User: The target is the DUF192 domain-containing protein from Haladaptatus.

Target sequence: MHVVHRRDGEERTLVAHVEPVDSLRSRVEGLVRLAVRDDYGLVFEFGSVGDRRASTVATPLALDVVWTENGEVTNVARLPRWTGTARGTGDRVFEFSGGVVRNVRPGDELVTSQAQSSRSTE

Starting minibinder sequence: PKKFKKAMKKLAKAFQDGNEKKAKKYLKKAKKLFKDNKDAYEEVWKALKKEFGLKIALLAFFALELAVYNPDIDLDELVKAFYEAAQD

Predicted complex (target, then binder):
């Protein structure tokens, strides 16, 4: 699936590939892909709104992190490798490689877009 | 500082060799040493990349990061997932 950034009725594709993290295996594989691809992102879905921490401590990558609540951006952070921490309120957290998320601000929308399969019955 | 580098090298070696028991051992050791060795991360990162390649170096640090920030995580499952990713 991909993620679209929306502001004031204008849309653009932010990254071409966003993968949900739904298992330990997908988290591992997703982190490796995030490190080696520029147009790739991860999304963590929490099922409820809450305080969500992001960090690059022990992480050899800079990350761009976006928190959303019901699709609306609540916070954006750029975390340098090794030393970054940030928090935001949301039901989703997106993580991208550093430098990918330009011109995204609180109040904007991030919408994921994909033709869904019947896999949700699993 | 030197103990952290050694633990991380042994963790990376264990992923490379497919030795889950040693990977768990050295992940625990690296986790204990993590806080006191922040100044060494870049040096260790470069050393792991040079000795083991980008993928194994990434896996070692991502395993450490997940173990540190997810205290409830099952380390056996974590090590297994990273071992399997290393074989790809």
């Amino acid at each position: 699936m991909h993620v679209v950034h929306r502001r004031d009725g204008e849309e653009r594709t932010l990254v071409a590939h966003v993968e949900p993290v739904d298992s330990l295996r997908s988290r591992v594989e997703g982190l490796v892909r995030l490190a080696v691809r520029d147009d790739y992102g991860l999304v963590f879905e929490f099922g409820s709104v809450g305080d969500r921490r992001a960090s690059t401590v022990a992480t050899p990558l800079a990350l761009d992190v976006v928190w959303t609540e019901n699709g609306e951006v609540t916070n954006v952070a750029r975390l340098p490798r090794w030393t970054g921490t940030a928090r935001g309120t949301g039901d989703r957290v997106f993580e991208f490689s550093g430098g990918v998320v330009r011109n995204v601000r609180p109040g904007d929308e991030l919408v994921t877009s994909q033709a869904q399969s019947s896999r949700s019955t699993e | 500082p030197k103990k952290f580098k050694k633990a991380m090298k042994k963790l990376a070696k264990a992923f490379q060799d497919g030795n889950e028991k040693k990977a768990k051992k050295y992940l625990k050791k690296a986790k204990k040493l993590f806080k006191d060795n922040k100044d060494a991360y870049e040096e260790v990162w470069k050393a792991l990349k040079k000795e083991f390649g980008l993928k194994i170096a990434l896996l070692a640090f991502f395993a450490l990061e997940l173990a540190v920030y997810n205290p409830d995580i099952d380390l056996d499952e974590l090590v297994k997932a990273f071992y399997e990713a290393a074989q790809d």

Every structure and binding outcome here is a prediction, with no experimental measurement behind it.

The first design is Ala81Ser, where the binder's alanine rests against target Leu24. I claim it is a better binder than the start. Agree or disagree?

Model: Disagree; predicted binding is about equal. Serine keeps the contact with target Leu24, probably because it is nearly as small as alanine. The start remains the incumbent.

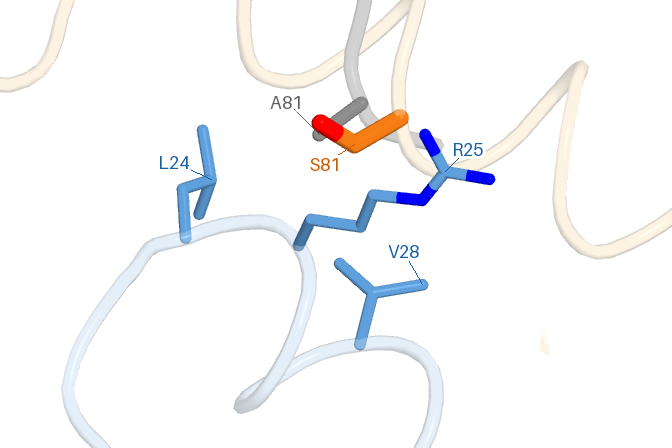
Ala81Ser, with the old side chain gray, the new one orange, and target Leu24, Arg25 and Val28 blue. The close-ups each come from a single predicted structure, whose polar contacts are dashed; only those that persist from model to model count as bonds in the text.

User: Binder Glu65, in helix 4, touches target Ala58. What is the effect of Glu65Tyr on binding?

Model: Positive, by prediction. Tyrosine lies against target Leu31, Thr56 and Thr59 and hydrogen-bonds to the backbone of Ser55. A ring tipped with a hydroxyl seems to suit this partly greasy, partly polar patch. This becomes the incumbent.

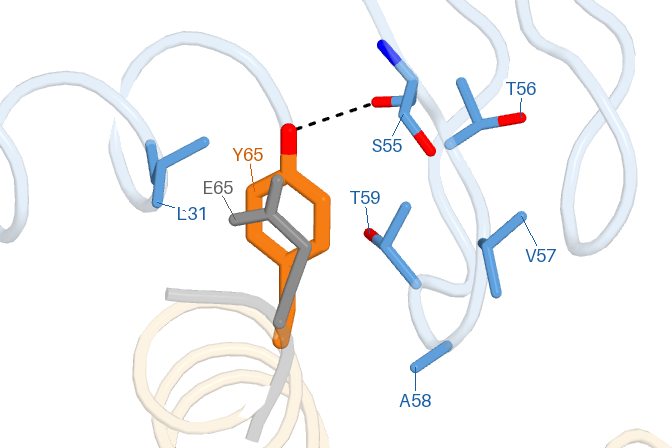
Glu65Tyr with target Leu31 and Ser55 through Thr59.

User: Binder Leu58, in the same helix, meets target Ala35. Does Leu58Val bind more tightly than the incumbent?

Model: No; modelled binding is weaker. Valine touches target Val32 and Ala35, but among other shifts, binder Phe62 loses target Val32 and binder Tyr65 loses target Thr59. The shorter, beta-branched side chain may unsettle its neighbours' packing.

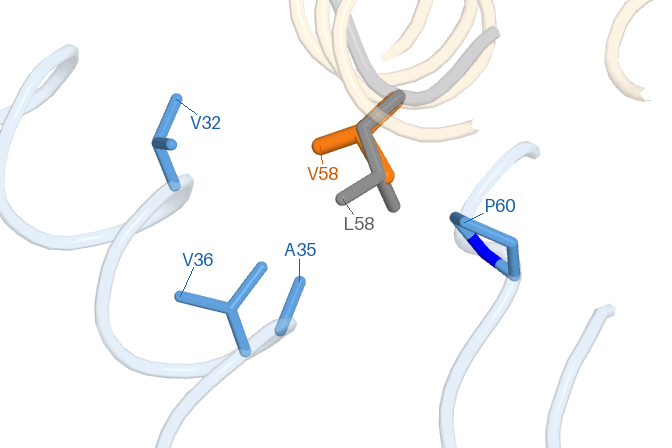
Leu58Val with target Val32, Ala35, Val36 and Pro60.

User: Binder Glu42, in helix 3, forms a salt bridge with target Arg81 and a hydrogen bond with Trp82. Binder Tyr65 holds its mixed patch, and loop residue Pro71 has no stable contact. Does Glu42Asp + Tyr65Glu + Pro71Glu lose affinity?

Model: Yes, predicted affinity is lost. In the binder, Asp42 keeps both interactions and Glu71 stays unengaged. Glu65 touches target Ala58 and hydrogen-bonds to Thr59, but gives up Leu31, Thr56 and Ser55. Losing the tyrosine is the likeliest cause, since introducing it alone helps.

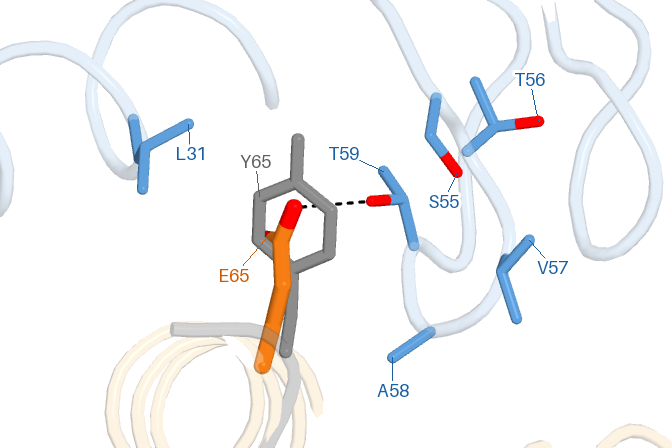
Tyr65Glu with target Leu31 and Ser55 through Thr59.

User: Binder Tyr69 leans on target Arg53 and Ser55, while binder Ala85, in helix 5, only grazes target Val28 and Glu29. What does Tyr69Gln + Ala85Val do to affinity?

Model: It raises the computed affinity. Glutamine hydrogen-bonds to target Arg53, Ser55 and the backbone of Val57, and valine settles against Val28 and Glu29. The amide may suit that polar edge while valine fills a gap, though their contributions cannot be separated. Both pass into the new incumbent.

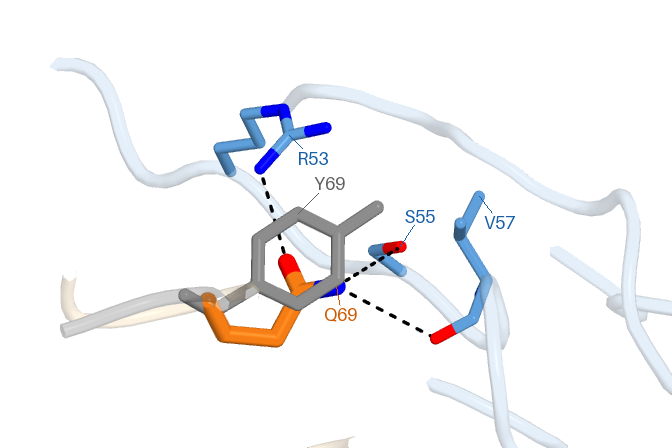
Tyr69Gln with target Arg53, Ser55 and Val57.

User: Binder Glu42 bonds with target Arg81 and Trp82, and binder Val85 sits on target Val28 and Glu29. Give me a call on Glu42Trp + Val85Leu: keep, cut, or indifferent?

Model: Cut; predicted binding worsens. Tryptophan touches target Arg81 and Trp82 without the polar bonds. Leucine keeps valine's partners, but binder Ala81 shifts from target Leu24 to Val28. Extra bulk at either site, or the lost bonds, could be responsible.

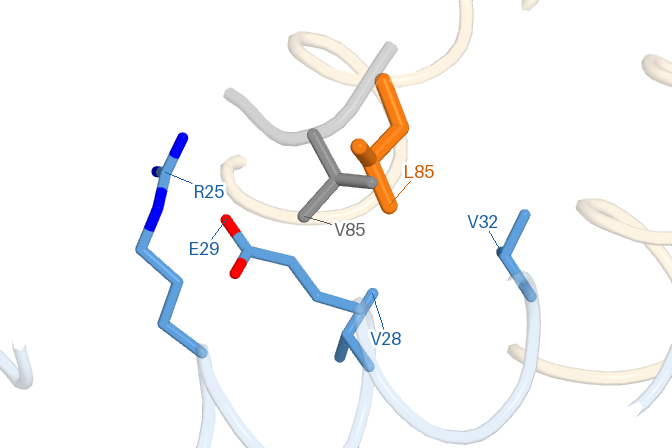
Val85Leu with target Arg25, Val28, Glu29 and Val32.

User: Binder Tyr41 contacts target Ala58 and Trp82, Phe61 contacts target Pro60 and Trp82, and Leu78 contacts target Leu24. I claim Tyr41Met + Phe61Trp + Leu78Tyr beats the incumbent. Agree or disagree?

Model: Disagree; it is predicted to bind worse. Methionine loses target Ala58, tryptophan picks it up, and tyrosine stays on Leu24. Binder Phe34 also gains target Val57 and Ala58, so the contacts offer no clear explanation.

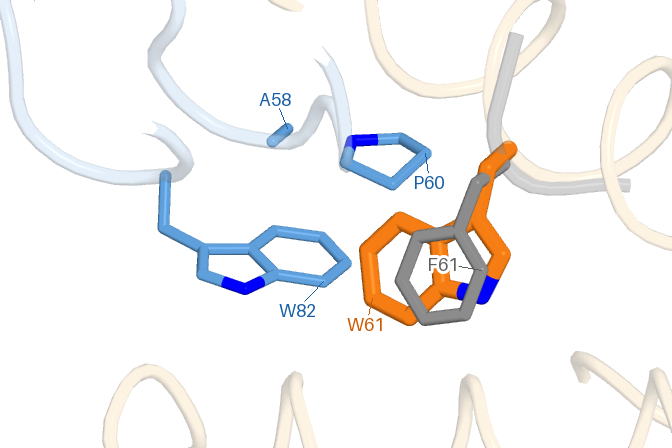
Phe61Trp with target Ala58, Pro60 and Trp82.

User: Binder Glu42 pairs with target Arg81 and Trp82, and binder Leu64 touches target Ala58. What is the effect of Glu42Arg + Leu64Val?

Model: Neutral, as modelled. Arginine lies against target Trp82 without the salt bridge, and valine has no lasting contact. Binder Phe34 gains target Val57 and Ala58, which may compensate. The bridge appears dispensable here, and the incumbent stands.

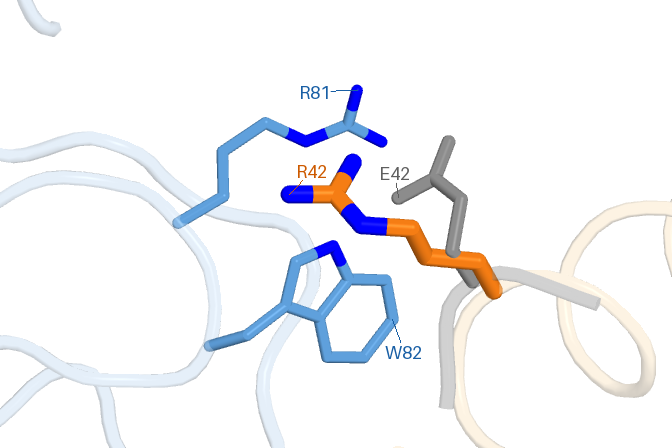
Glu42Arg with target Arg81 and Trp82.

User: The binder's terminal Asp88 sits near target Glu29, another negative charge. Does Asp88Asn bind more tightly?

Model: No, predicted binding is essentially unchanged. Asparagine removes the like-charge pairing and just brushes target Arg25. Repulsion at a chain end probably costs little, and the incumbent keeps its aspartate.

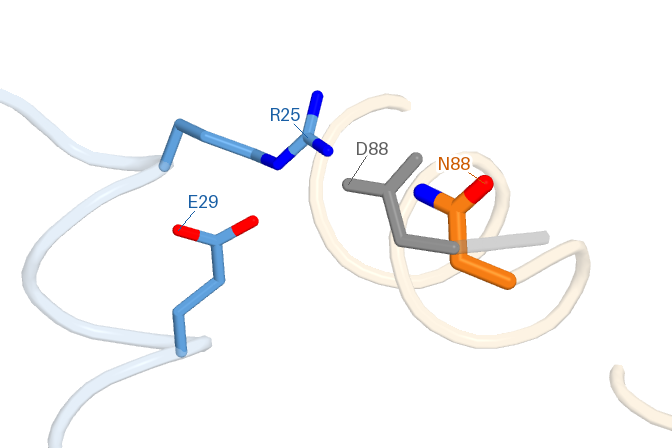
Asp88Asn with target Arg25 and Glu29.

User: In binder helix 4, Phe61 covers target Pro60 and Trp82, Phe62 covers target Leu31, Val32, Ala35 and Leu61, and Leu64 meets target Ala58. Does Phe61Glu + Phe62Leu + Leu64Tyr lose affinity?

Model: Yes, the predicted loss is large. The binder cannot be placed reliably on the target, so its new contacts are unknown. Removing both phenyl rings and putting a charge against a hydrophobic surface plausibly undermines the interface, but no single change can be blamed.

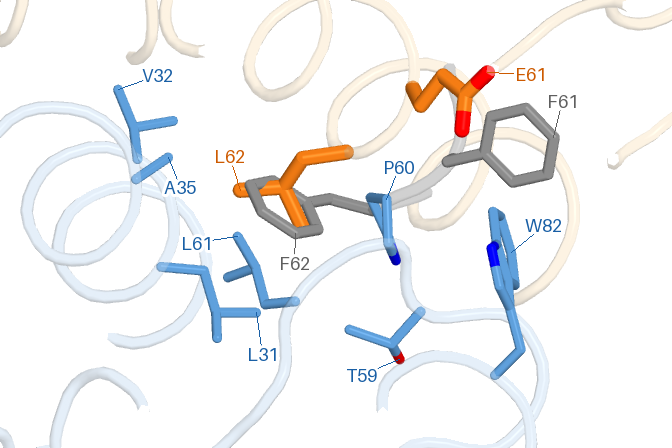
Phe61Glu + Phe62Leu with target residues including Leu31, Val32, Pro60 and Trp82.

User: Binder Trp45 and Phe61 both press against target Pro60 and Trp82. What does Trp45Val + Phe61Ile do to affinity?

Model: It lowers the expected affinity. Valine reaches only target Trp82 and isoleucine only Pro60, while binder Glu42 loses its polar bonds. These smaller aliphatic side chains apparently cannot span the two target rings as the aromatics do.

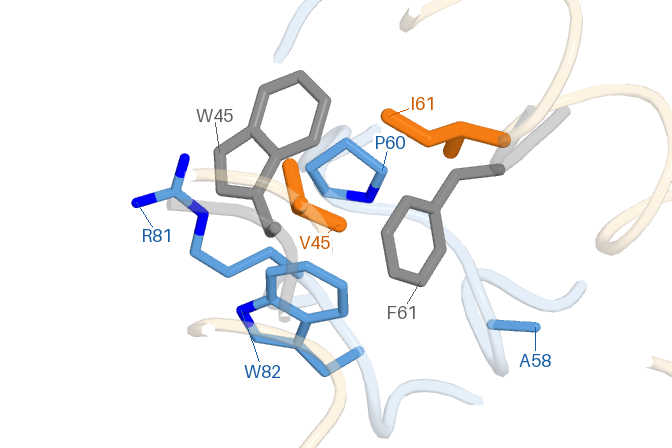
Trp45Val + Phe61Ile with target Ala58, Pro60, Arg81 and Trp82.

User: Binder Ala81 rests on target Leu24. Is Ala81Gly a keep, a cut, or indifferent?

Model: Cut; computed binding worsens. Glycine loses target Leu24 and only skims Val28. Since serine is tolerated, a small side chain probably supplies useful packing, and glycine may also loosen the helix.

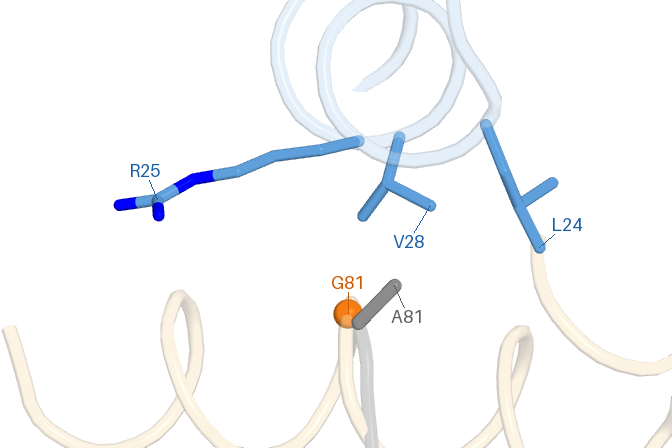
Ala81Gly with target Leu24, Arg25 and Val28.

User: Binder Leu66 lies against target Arg27 and Leu31, and binder Glu84 forms a salt bridge with target Arg25. I claim Leu66Glu + Glu84Asp is a better binder. Agree or disagree?

Model: Disagree; it binds worse in the prediction. Glutamate keeps both contacts and adds a salt bridge to target Arg27, while aspartate still pairs with Arg25. Stripping water from a charge beside target Leu31 may cost more than the bridge returns, or the shorter aspartate may pair less well.

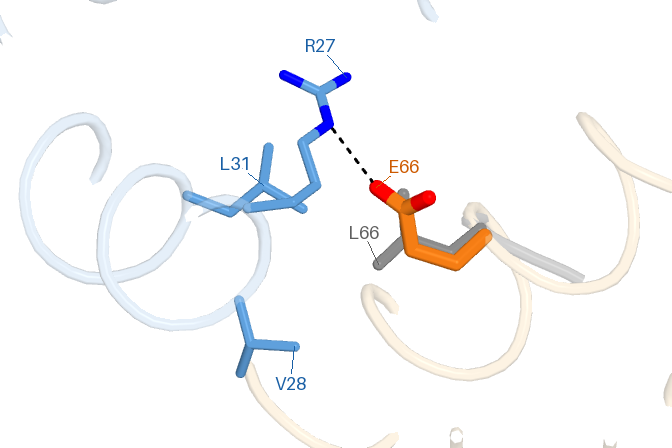
Leu66Glu with target Arg27, Val28 and Leu31.

User: Binder Tyr41 touches target Ala58 and Trp82, Phe82 touches target Val28, and Asp88 lies near target Glu29. What is the effect of Tyr41Gly + Phe82Val + Asp88Asn?

Model: Positive, and the predicted gain is large. Glycine hardly reaches target Trp82, valine keeps Val28, and asparagine grazes Arg25. Binder Phe34 gains target Val57 and Ala58, and binder Val68 gains Ala58 too, though binder Phe62 loses target Ala35.

Shedding bulk may let the helices seat better. Asp88Asn is neutral alone, which points toward the other two changes without separating them. All three enter the new incumbent.

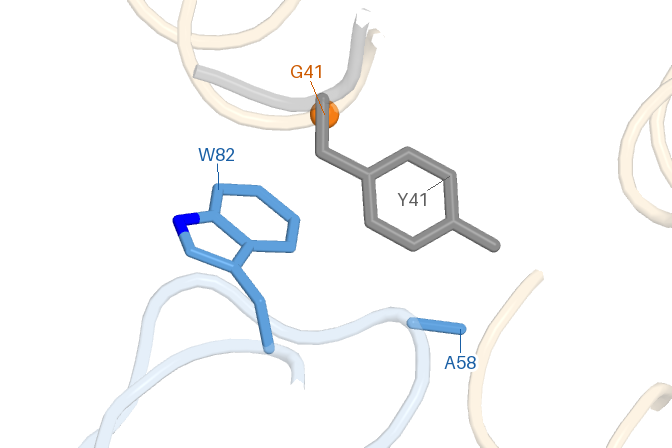
Tyr41Gly with target Ala58 and Trp82.

User: Binder Gly41 now scarcely meets target Trp82. Does Gly41Leu bind more tightly than the incumbent?

Model: No, modelled binding is about the same. Leucine makes fuller contact with target Trp82, while binder Val68 loses target Ala58. Glycine stays, although it does not seem to be specifically required.

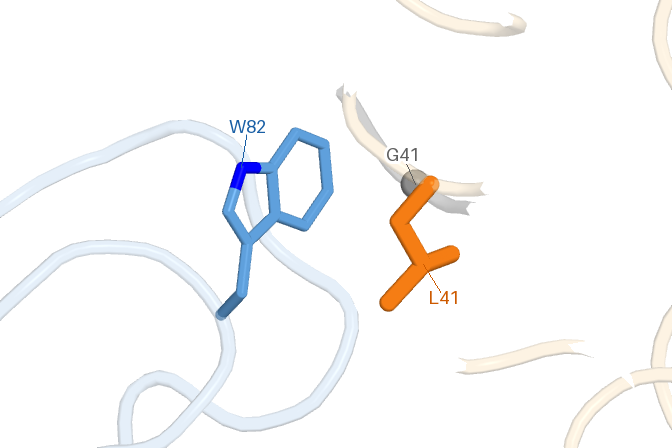
Gly41Leu with target Trp82.

User: Binder Glu42 bonds with target Arg81 and Trp82, Trp45 covers target Pro60 and Trp82, and Ala60 has no consistent target contact. Does Glu42Asp + Trp45Tyr + Ala60Val lose affinity?

Model: No, predicted affinity is preserved. Aspartate retains both polar bonds, tyrosine spans target Pro60 and Trp82, and valine remains unengaged. Another aromatic can apparently do the tryptophan's job. The incumbent is unchanged.

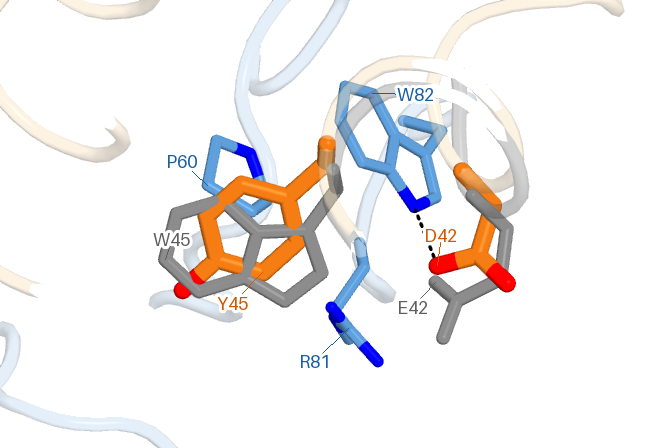
Glu42Asp + Trp45Tyr with target Pro60, Arg81 and Trp82.

User: Binder Leu66 contacts target Arg27 and Leu31, and binder Glu84 pairs with target Arg25. What does Leu66Phe + Glu84Asp do to affinity?

Model: It lowers the predicted affinity. Phenylalanine additionally reaches target Leu24 and Val28, but binder Tyr65 loses a hydrogen bond to target Arg27 and its packing against Ser55. Aspartate loses the salt bridge. The ring may crowd its neighbour, yet both designs that alter binder Leu66 include Glu84Asp, which could itself account for the losses.

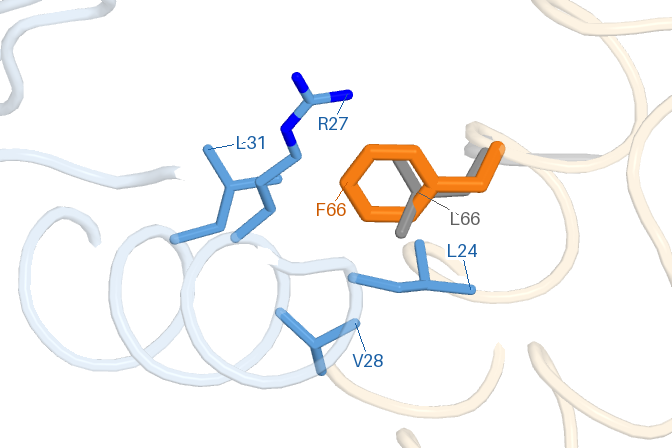
Leu66Phe with target Leu24, Arg27, Val28 and Leu31.

User: Binder Phe62 nestles among target Leu31, Val32 and Leu61, and binder Ala81 touches target Leu24 and Arg25. Your call on Phe62Met + Ala81Phe: keep, cut, or indifferent?

Model: Cut; computed binding is far worse. Methionine trades target Val32 for Pro60, while the new phenylalanine keeps alanine's partners. Taking a ring out of a hydrophobic patch and forcing one into a close-fitting site are both plausible causes.

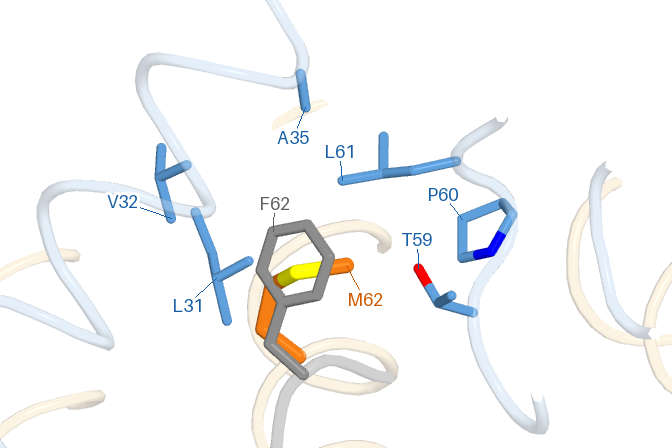
Phe62Met with target Leu31, Val32, Ala35, Thr59, Pro60 and Leu61.

User: Which design is best overall?

Model: The one carrying Tyr41Gly + Glu65Tyr + Tyr69Gln + Phe82Val + Ala85Val + Asp88Asn. It is predicted to bind far better than the start, and its interface is modelled with confidence.

Its sequence: PKKFKKAMKKLAKAFQDGNEKKAKKYLKKAKKLFKDNKDAGEEVWKALKKEFGLKIALLAFFALYLAVQNPDIDLDELVKAVYEVAQN

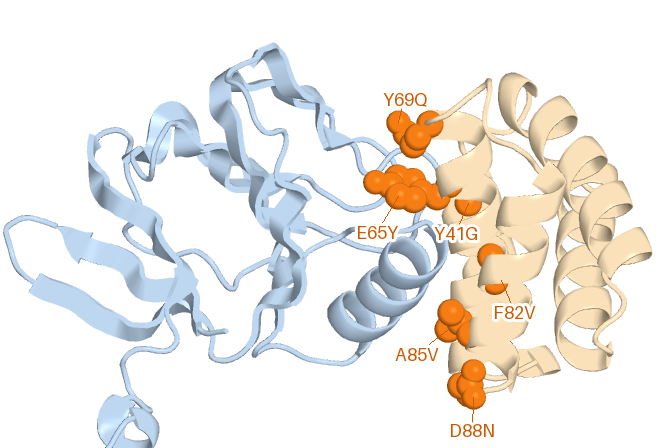
The final complex, with the target pale blue, the binder pale orange, and side chains that differ from the start as orange spheres.

User: What does this target want from a binder?

Model: The predictions favor an aromatic centre. Binder Phe61 and a tryptophan or tyrosine at 45 cover target Pro60 and Trp82, while binder Phe62 meets target Leu31, Val32 and Leu61. Binder Tyr65, the clearest single gain, adds packing and hydrogen bonding along the target's Ser55 to Thr59 stretch. Around this centre, leucine is preferred to valine at binder position 58, and the best design retains Leu66 and the salt bridge from Glu84 to target Arg25.

At the polar edge by target Arg53 and Ser55, the predictions favor a hydrogen-bonding glutamine at binder position 69, though only its pairing with Val85 is tested. Facing the target helix around Leu24 and Val28, they favor compact binder side chains: alanine or serine at 81 and, on the evidence of combined changes, valine at 82 and 85. Binder position 41 accepts glycine or leucine, and 42 and 88 allow some freedom of charge.

They argue against glycine at binder position 81 and against designs that replace the central aromatics with aliphatic or charged residues. Nor is an added contact or salt bridge enough to justify a change, since several designs gain one and are still predicted to bind worse.